Student: The target is a TlpA disulfide reductase family protein from Bacillaceae, and this is the stretch being modelled: MEQTPSFCLKKYRTDESICLTDYKEKPVLIHLWVAWCPDCIREIPLIEQFHRSISSDDFVILTVNVTGREGTTEQRDKFIKNLSLSVPVLIDEGTTVYDQFGCQSVPTTILLDRKHNIIETYTDRNRFQDILSGISKQLAIRKA
The starting design is a 65-residue minibinder: NEEEEVLEEIFKMDDDEAIVYLMSAVKDGRISRKYVTLELLREIFPNYSEEEIEELLEFFKIFFP

Structure prediction before any mutation:
């Protein structure tokens, strides 16, 4: 019965919308976060550095700011500006995408396969290496 | 040299920071991909299992062939 989740969200401070269907046939890593959360503040810079280090031809990294769980937009806006984020920042509609992917905490990272089925969910109990292992497995399947 | 400086910085970091820093250093040419061996990864991540070290090396092989 589970449907593959899908969404279109506006990109932070633009009129551009990004839809999950824009990335057909590519694994997607979705990182859901809020600016008041210490673990999110720690992890977003790691996600950004990872994004800058890796070509996006084979998979996609998206972040979603969970507005329905945010504190102040001023704290969020300052955080984004100070980091000069190049990784896409999408703005949730309240907690719509957060709830759609079954998130129970922030930060949460979701790994989608090429058909955009949910393969793994990572929380603050996971290490960054766990995420890398999941991505590598998805990409290696094509080469095997 | 620049490779020694990268390694000195990495040993001051926690594991998550070290992973992404190493990726950045390889991407930028500050350390050669060939230097990222099982032996080096074991030294940087002494608390990782052999399976975890092998998976991490496989990641570097995929993204920095």
């Amino acid at each position: 019965m589970e449907q593959t989740p899908s969404f279109c969200l506006k990109k932070y401070r633009t009129d551009e919308s990004i839809c999950l269907t824009d990335y057909k046939e590519k694994p997607v890593l979705i990182h859901l976060w809020v600016a008041w959360c210490p673990d999110c503040i720690r992890e977003i810079p790691l996600i950004e550095q990872f994004h800058r280090s890796i070509s996006s031809d084979d998979f996609v990294i998206l972040t979603v700011n969970v507005t329905g769980r945010e504190g102040t937009t001023e704290q969020r806006d300052k955080f984004i500006k100070n980091l000069s984020l190049s990784v896409p920042v999408l703005i949730d509609e309240g907690t719509t995408v957060y709830d759609q992917f079954g998130c129970q905490s922030v930060p949460t990272t979701i790994l989608l396969d090429r058909k955009h089925n949910i393969i793994e969910t990572y929380t603050d109990r996971n290490r960054f290496q766990d995420i890398l292992s999941g991505i590598s497995k998805q990409l290696a399947i094509r080469k095997a | 040299n620049e490779e020694e400086e990268v390694l000195e910085e990495i040993f001051k970091m926690d594991d998550d920071e070290a992973i992404v820093y190493l990726m950045s250093a390889v991407k930028d040419g500050r350390i050669s991909r060939k230097y990222v061996t099982l032996e080096l990864l074991r030294e940087i991540f002494p608390n990782y299992s052999e399976e975890e070290i092998e998976e991490l090396l496989e990641f570097f092989k995929i993204f920095f062939p």
How does it sit on the target?

Tutor: Mostly through two of its helices. On helix 2, D16 forms a salt bridge with the target's R42, V20 rests on L46, Q49 and F128, and M23 reaches F50 and L132. On helix 4, E52 pairs with the target's R127, E55 hydrogen-bonds to S133, and F59 and F63 press into a greasy patch that includes F50, I54, L132, I135 and L139. Structures and outcomes alike are computed: each change's effect is inferred from how favorably a structure prediction model judges the interface, and nothing here is measured.

Student: Take K27→Y + F63→Y first. K27, on helix 2, touches the target's S53. F63, on helix 4, lies against I54, F59, I135 and L139. Would the pair disrupt binding?

Tutor: Yes, binding is predicted to be badly disrupted, so the starting design remains the running best. Y27 still meets S53, but Y63 keeps only I54 and L139, and the binder's M23 loses L132. Y48 does gain a hydrogen bond to Q129. A likely reason is that tyrosine's hydroxyl suits this greasy patch poorly, though the two changes aren't separated.

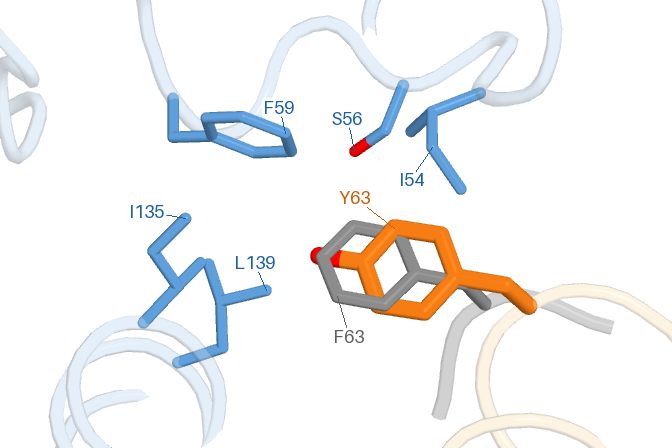
Close-up of F63→Y with the target's I54, S56, F59, I135 and L139; the old side chain is gray, the new one orange and the target's residues blue. Dashes in these pictures mark polar contacts in a single prediction; some don't hold up in repeat predictions, and the text doesn't count them.

Student: Next, S24→A + Y48→F. S24, on helix 2, touches Q49 and makes a hydrogen bond to S53 through its backbone. Y48, in a loop, rests on Q129. Is binding diminished in this design?

Tutor: No; it is predicted to be enhanced, and both changes are carried forward in a new running best. A24 only grazes Q49 and S53, while F48 stays against Q129. Elsewhere D16 picks up L46 and M23 picks up S53. Those contacts don't clearly explain the gain, and neither change can claim it alone.

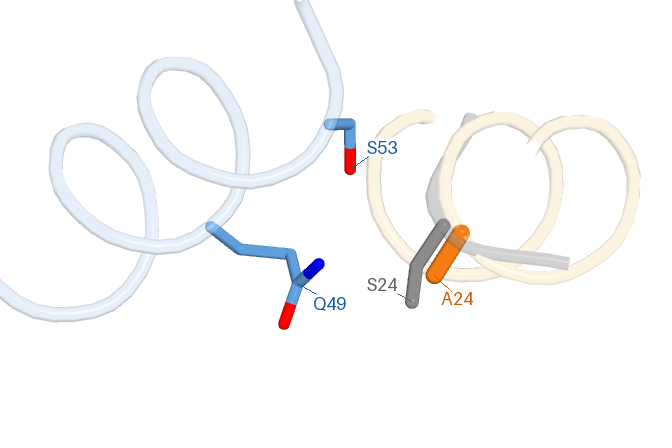
Close-up of S24→A with the target's Q49 and S53.

Student: Good or bad for binding: I19→V + F48→Y? I19, on helix 2, just brushes Q129 and L132, and F48 covers Q129.

Tutor: Neither good nor bad, by prediction, so the running best stays. V19 brushes only L132, and Y48 now touches R127 as well as Q129. Against that, D16 loses L46, and the binder's E52 comes near D130, which has the same charge. Both swaps are mild, exchanging similar side chains, which probably accounts for the small effect.

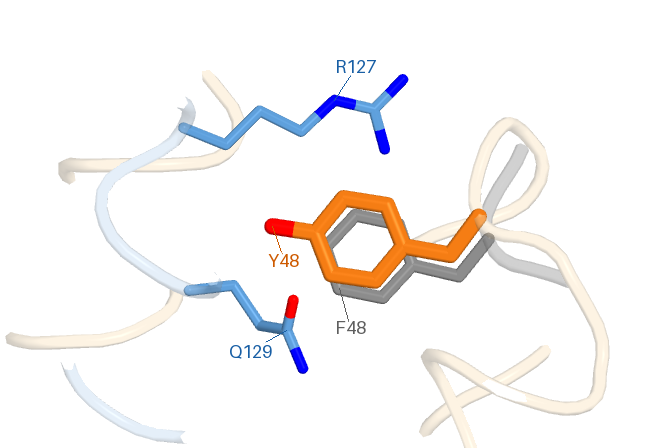
Close-up of F48→Y with the target's R127 and Q129.

Student: Rate D16→E + F64→L as positive, negative or null for affinity. D16 holds its salt bridge with R42 and touches L46 and F128. F64, near the binder's end, leans on I54.

Tutor: Negative, most likely, and the predicted loss is large; neither change is kept. E16 retains every contact D16 had. L64 leaves I54 and only skims S53, while M23 loses L132 and the binder's F63 loses the target's F59. Leucine's lack of an aromatic ring may matter at 64, but the pair doesn't prove it.

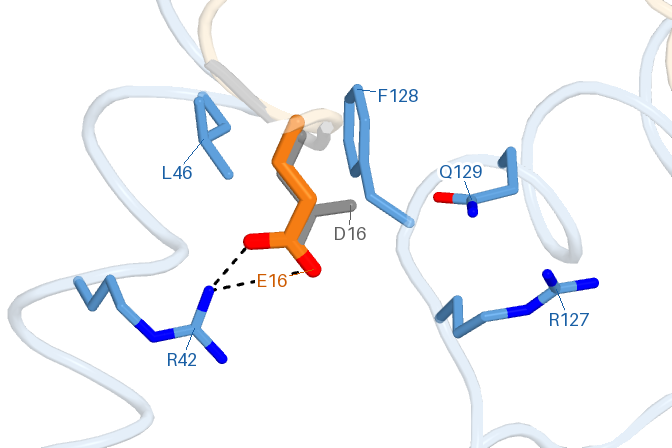
Close-up of D16→E with the target's R42, L46, R127, F128 and Q129.

Student: Would V20→I + F59→L leave the binder binding any differently from the running best? V20 sits on L46, Q49 and F128, and the binder's F59 on F50 and L132.

Tutor: Yes, more weakly, by prediction, so the running best stands. I20 gives up L46 for F50 and L132. L59 keeps L132 and finds S133 but loses F50, which F63 now touches instead. D16 loses L46, and M23 loses both S53 and L132. Losing the aromatic ring at 59 is a plausible cause, though I20 also shifts its contacts.

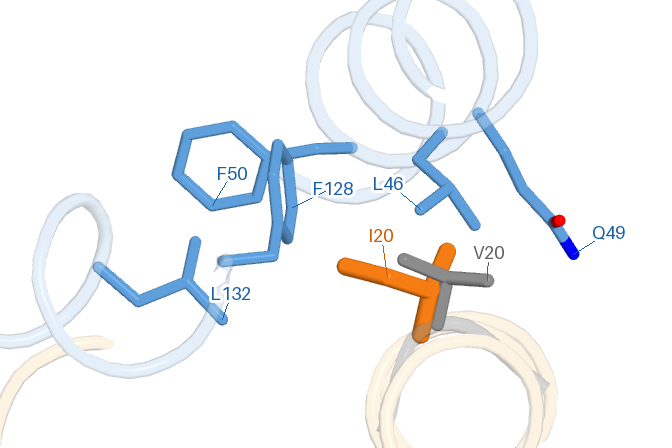
Close-up of V20→I with the target's L46, Q49, F50, F128 and L132.

Student: Now D16→F + M23→G. That replaces the partner of R42, and also the methionine that touches F50, S53 and L132. Would it disrupt binding?

Tutor: Yes, severely, according to the prediction, and the running best is unchanged. The model no longer places the binder with any confidence, so there are no new contacts to read. Phenylalanine has no charge to offer R42, and glycine has no side chain to cover F50 and L132; either loss could contribute.

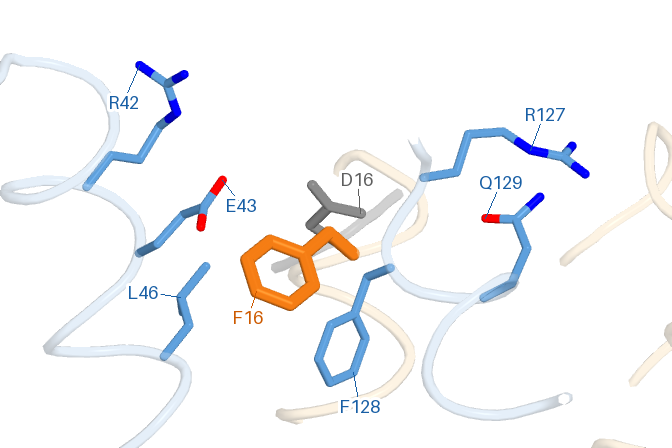
Close-up of D16→F with the target's R42, E43, L46, R127, F128 and Q129.

Student: Is binding diminished with D16→E + F63→V? D16 has the same partners as before, and F63 now touches I54, S56, F59 and L139.

Tutor: Yes, it is predicted to be strongly diminished, and the design is dropped. E16 again keeps D16's contacts. V63 merely grazes S53, I54 and L139, and M23 loses L132, although the binder's F59 gains S136. Valine is probably too small to fill phenylalanine's place, but D16→E can't be cleared of blame.

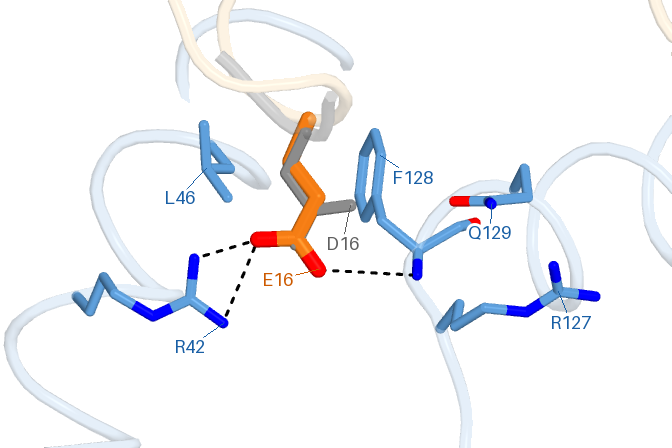
Close-up of D16→E with the target's R42, L46, R127, F128 and Q129.

Student: Good or bad for binding: F63→M + F64→L? The same two phenylalanines are involved, with F63 on I54, S56, F59 and L139, and F64 on I54.

Tutor: Bad, with a large predicted loss, so both phenylalanines stay. M63 still touches I54 and L139 and adds F50, but L64 has no lasting contact. M23 loses L132 and E55 loses its salt bridge with K137. Small gains by I19, F59 and I62 evidently don't compensate. Methionine and leucine are greasy too, so the missing aromatic rings may be what counts.

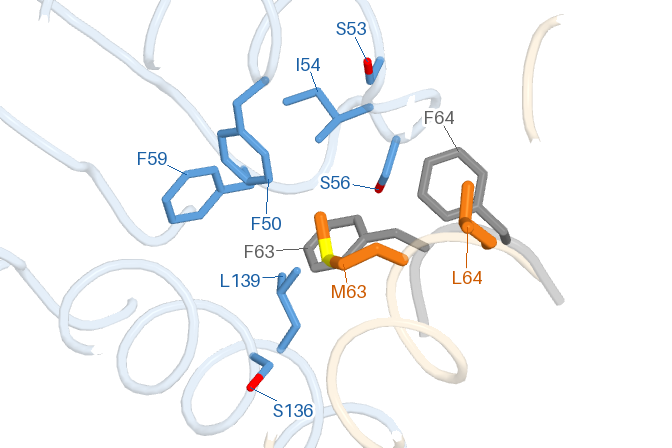
Close-up of F63→M and F64→L with the target's F50, S53, I54, S56, F59, S136 and L139.

Student: Rate E17→Y + A24→T + K27→Y + E52→G for affinity. E17 grazes L46, and A24 grazes Q49 and S53. K27 touches R52 and S53 and hydrogen-bonds to S55, while E52 pairs with R127.

Tutor: Negative, most likely, and by a wide predicted margin; none of the four is kept. Y17 gains solid contact with R42 and L46, and T24 gains a hydrogen bond to S53. But Y27 keeps only S53, and G52 has just a backbone hydrogen bond to Q129. Glycine cannot supply the negative charge that faced R127, a likely part of the loss among four changes.

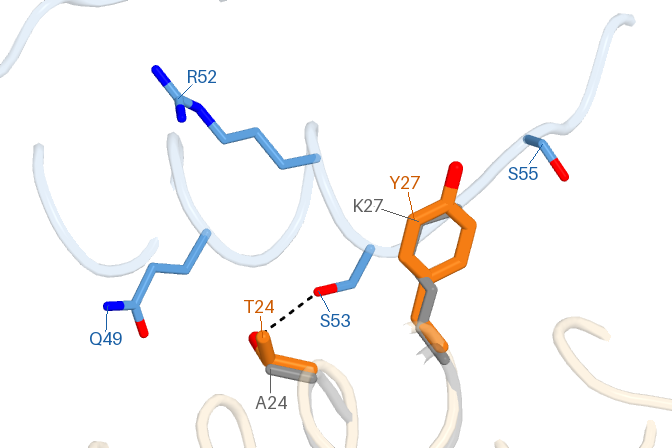
Close-up of K27→Y and A24→T with the target's Q49, R52, S53 and S55.

Student: Would D16→V + I19→K + I62→N + F64→H bind any differently from the running best? D16 pairs with R42, I19 brushes Q129 and L132, I62 sits on S136 and L139, and F64 on I54.

Tutor: Yes, far more weakly, by prediction, so the running best holds. The binder's placement becomes uncertain, leaving no contacts to interpret. The set removes the charge facing R42 and puts polar side chains at three greasy positions, which likely hurts, but the shares can't be divided.

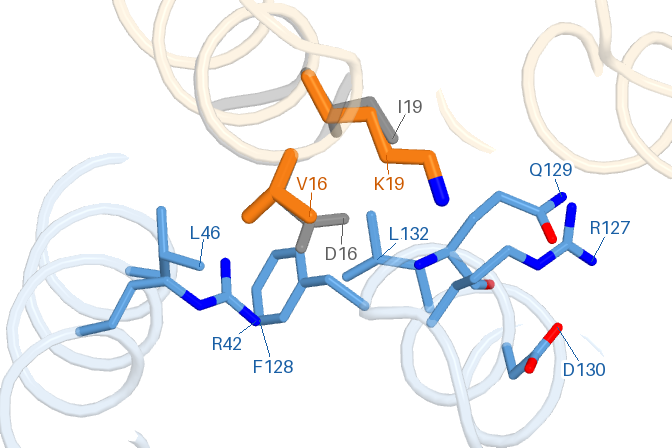
Close-up of D16→V and I19→K, the variant laid onto the earlier design's pose, with the target's R42, L46, R127, F128, Q129, D130 and L132.

Student: E5→R + E17→Q looks peripheral. E5, on helix 1, has no lasting contact with the target, and E17 only skims L46. Would it disrupt binding?

Tutor: No, it is predicted to enhance binding, and both changes join the running best. R5 still has no lasting contact, and Q17 skims L46 just as E17 did. The contacts therefore don't explain the improvement, and the pair leaves open which change matters.

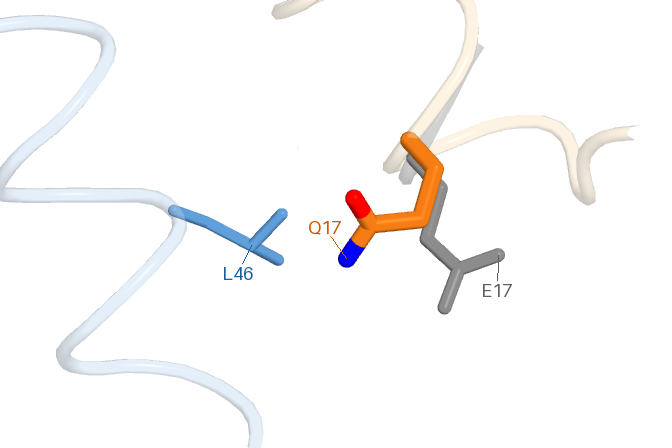
Close-up of E17→Q with the target's L46.

Student: Is binding diminished by M23→I + L57→F? M23 touches F50, S53 and L132, while L57, on helix 4, has no steady target contact.

Tutor: Yes, diminished, by prediction, and neither change is adopted. I23 keeps F50 and L132 but swaps S53 for I54, and F57 still touches nothing on the target. D16 gains a hydrogen bond to the backbone of F128 but loses L46; the binder's F63 loses the target's F59, and F64 loses S53. Isoleucine's stiffer, branched shape may fit less well than methionine, though L57→F came along too.

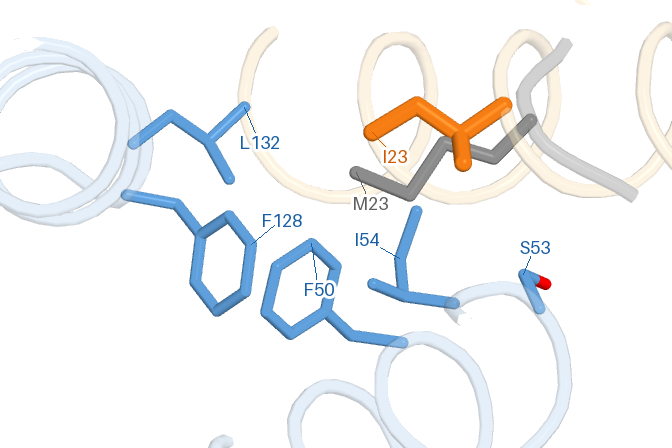
Close-up of M23→I with the target's F50, S53, I54, F128 and L132.

Student: Good or bad for binding: D16→L + F59→S? D16 has its salt bridge with R42 and touches L46; the binder's F59 covers F50 and L132.

Tutor: Bad, and the predicted drop is large, so the running best remains. L16 touches L46 and F128 but loses R42. S59 makes a hydrogen bond to S136 and gives up F50 and L132, which F63 partly covers instead. The likely cost is a lost charge pair, a lost aromatic side chain, or both.

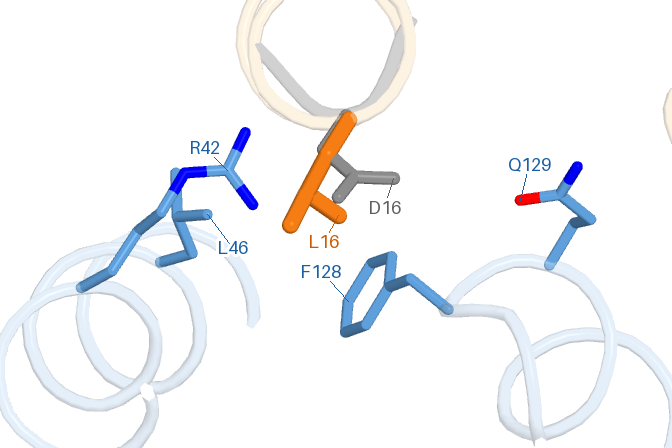
Close-up of D16→L with the target's R42, L46, F128 and Q129.

Student: Rate I19→E + F64→W for affinity. I19 still only brushes Q129 and L132, and F64 now rests on S53.

Tutor: Negative, most likely, with a large predicted loss; the design is set aside. E19 actually gains contacts, touching Q129 and L132 and hydrogen-bonding to the backbone of Q129. W64 keeps S53. However, M23 loses S53, the binder's F63 loses the target's F59 and I135, and E52 nears the like-charged D130. A charged side chain beside greasy L132 is a plausible problem, but W64 may share the blame.

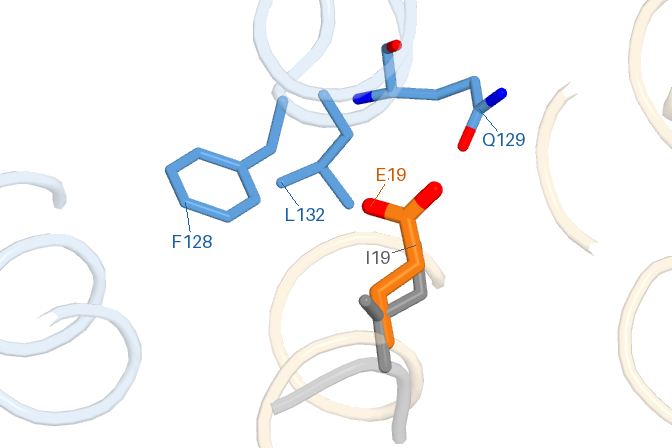
Close-up of I19→E with the target's F128, Q129 and L132.

Student: Would V6→A + I10→T + M23→I + E52→D bind any differently? V6 and I10, on helix 1, have no steady target contact. M23 touches F50, S53 and L132, and E52 pairs with R127.

Tutor: Yes, more weakly, by prediction, and none of the four is carried on. I23 keeps F50 and adds I54 but loses S53 and L132. D52 holds the salt bridge with R127 and adds a backbone hydrogen bond to Q129. A6 and T10 still touch nothing on the target. M23→I is a reasonable suspect, having appeared in another weaker design, but this set doesn't isolate it.

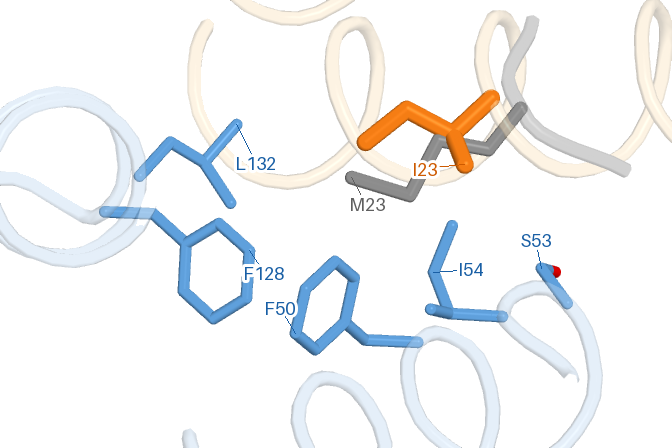
Close-up of M23→I with the target's F50, S53, I54, F128 and L132.

Student: Would V20→Y + A24→T disrupt binding? V20 nestles against L46, Q49 and F128, and A24 skims Q49 and S53.

Tutor: Yes, drastically, by prediction, so V20 and A24 remain. The binder's position can't be modelled confidently, so new contacts can't be listed. Both replacements are bulkier and carry a hydroxyl, so crowding on this face of helix 2 is a fair inference.

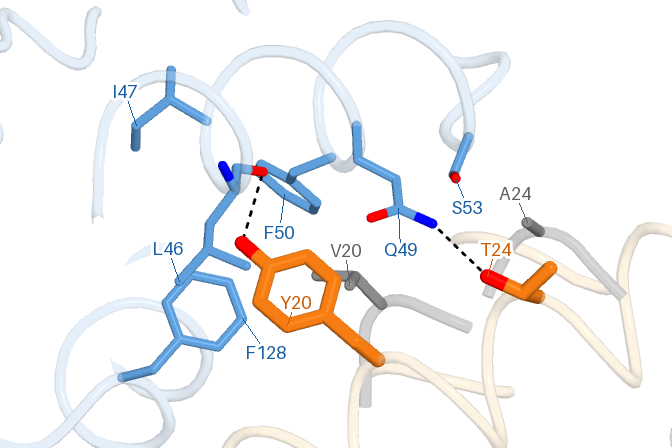
Close-up of V20→Y and A24→T with the target's L46, I47, Q49, F50, S53 and F128.

Student: Is binding diminished with E55→F + F59→I? E55 hydrogen-bonds to S133 and forms a salt bridge with K137, while the binder's F59 covers F50 and L132.

Tutor: Yes, strongly diminished, by prediction, and the running best stands. F55 has no lasting target contact, and I59 keeps only L132. V20 loses L46, and M23 loses S53 and L132, while F63 reaches F50. Phenylalanine cannot answer K137's positive charge, a likely contributor alongside the missing ring at 59.

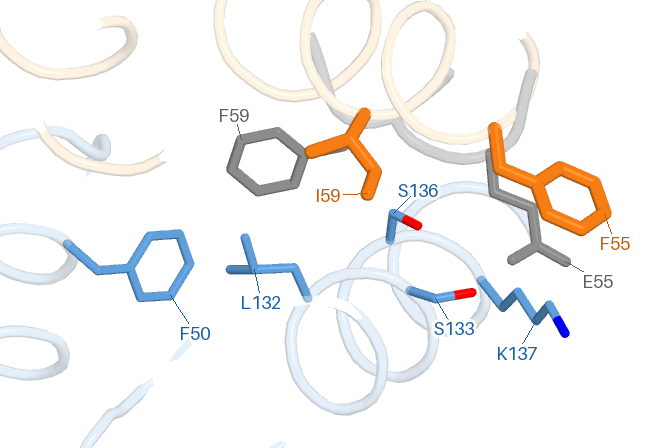
Close-up of F59→I and E55→F with the target's F50, L132, S133, S136 and K137.

Student: Good or bad for binding: K27→S + E52→W? K27 touches S53, and E52 pairs with R127.

Tutor: Bad, by a large predicted margin, so neither is kept. S27 stays on S53 and hydrogen-bonds to its backbone. W52 touches Q129 and S133 and hydrogen-bonds to Q129, but the salt bridge with R127 is gone. E55 also loses K137, and I62 loses S136. Losing the negative charge at 52 is the likeliest problem, though K27→S isn't ruled out.

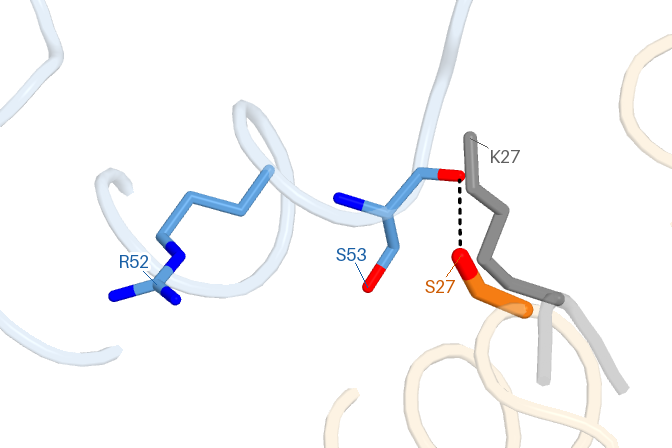
Close-up of K27→S with the target's R52 and S53.

Student: Rate Y21→H + S32→A + E52→D + E58→F for affinity. Only E52, paired with R127, has a steady target contact; Y21, S32 and E58 have none.

Tutor: Positive, most likely, and all four changes enter the new running best. D52 keeps the salt bridge, and F58 now touches S136, K137 and A140. I19 gains F128 and F63 gains S136, while H21 and A32 still touch nothing on the target. The added greasy contact from F58 is a likely help, but the other three changes came with it.

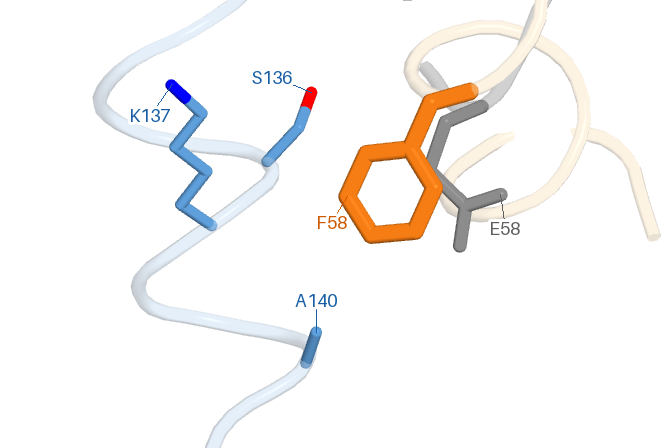
Close-up of E58→F with the target's S136, K137 and A140.

Student: So where does that leave the design?

Tutor: That last design is the overall best, predicted to bind far better than the start. It carries E5→R, E17→Q, Y21→H, S24→A, S32→A, Y48→F, E52→D and E58→F: NEEERVLEEIFKMDDDQAIVHLMAAVKDGRIARKYVTLELLREIFPNFSEEDIEELLFFFKIFFP

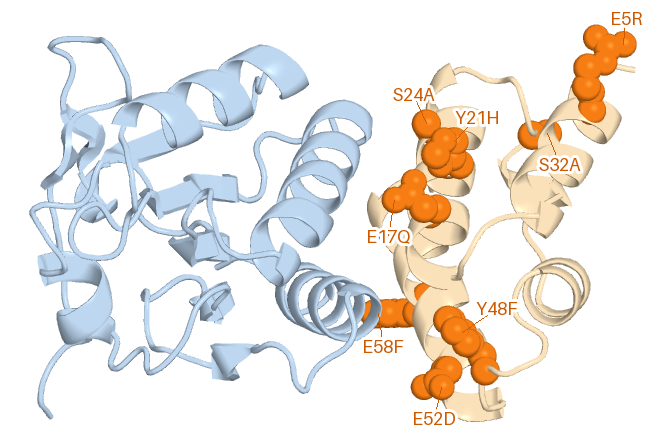
The whole final complex, target pale blue and binder pale orange, with the side chains that differ from the start shown as orange spheres.

Student: What does this target want from a binder?

Tutor: The predictions favor greasy side chains in the middle and acids placed to meet the target's positive charges. Keep phenylalanine at 59 and 63, over the patch around F50, I54, L132, I135 and L139; every replacement tried there was predicted to weaken binding, always in company. Phenylalanine at 64 follows the same pattern, and at 58 it probably helps by reaching A140.

On helix 2, valine at 20 and methionine at 23 look best among the residues tried. Position 19 seems to tolerate isoleucine or valine, while the designs with lysine or glutamate there fared badly. At 24, small alanine is favored over threonine.

For charge, keep aspartate at 16 for R42, an acid at 52 for R127, and glutamate at 55 for K137. Glutamate at 16 preserved the contacts, yet both designs carrying it were much weaker, each with a phenylalanine also replaced, so that question stays open. Lysine at 27 is also safest kept, since no design replacing it did well. Position 48 seems relaxed about phenylalanine or tyrosine.

Avoid trimming the aromatic side chains, putting polar groups into the greasy patch, or removing the acids that face R42, R127 and K137. And remember that most changes came in groups, so these are leanings from predictions, not proven rules.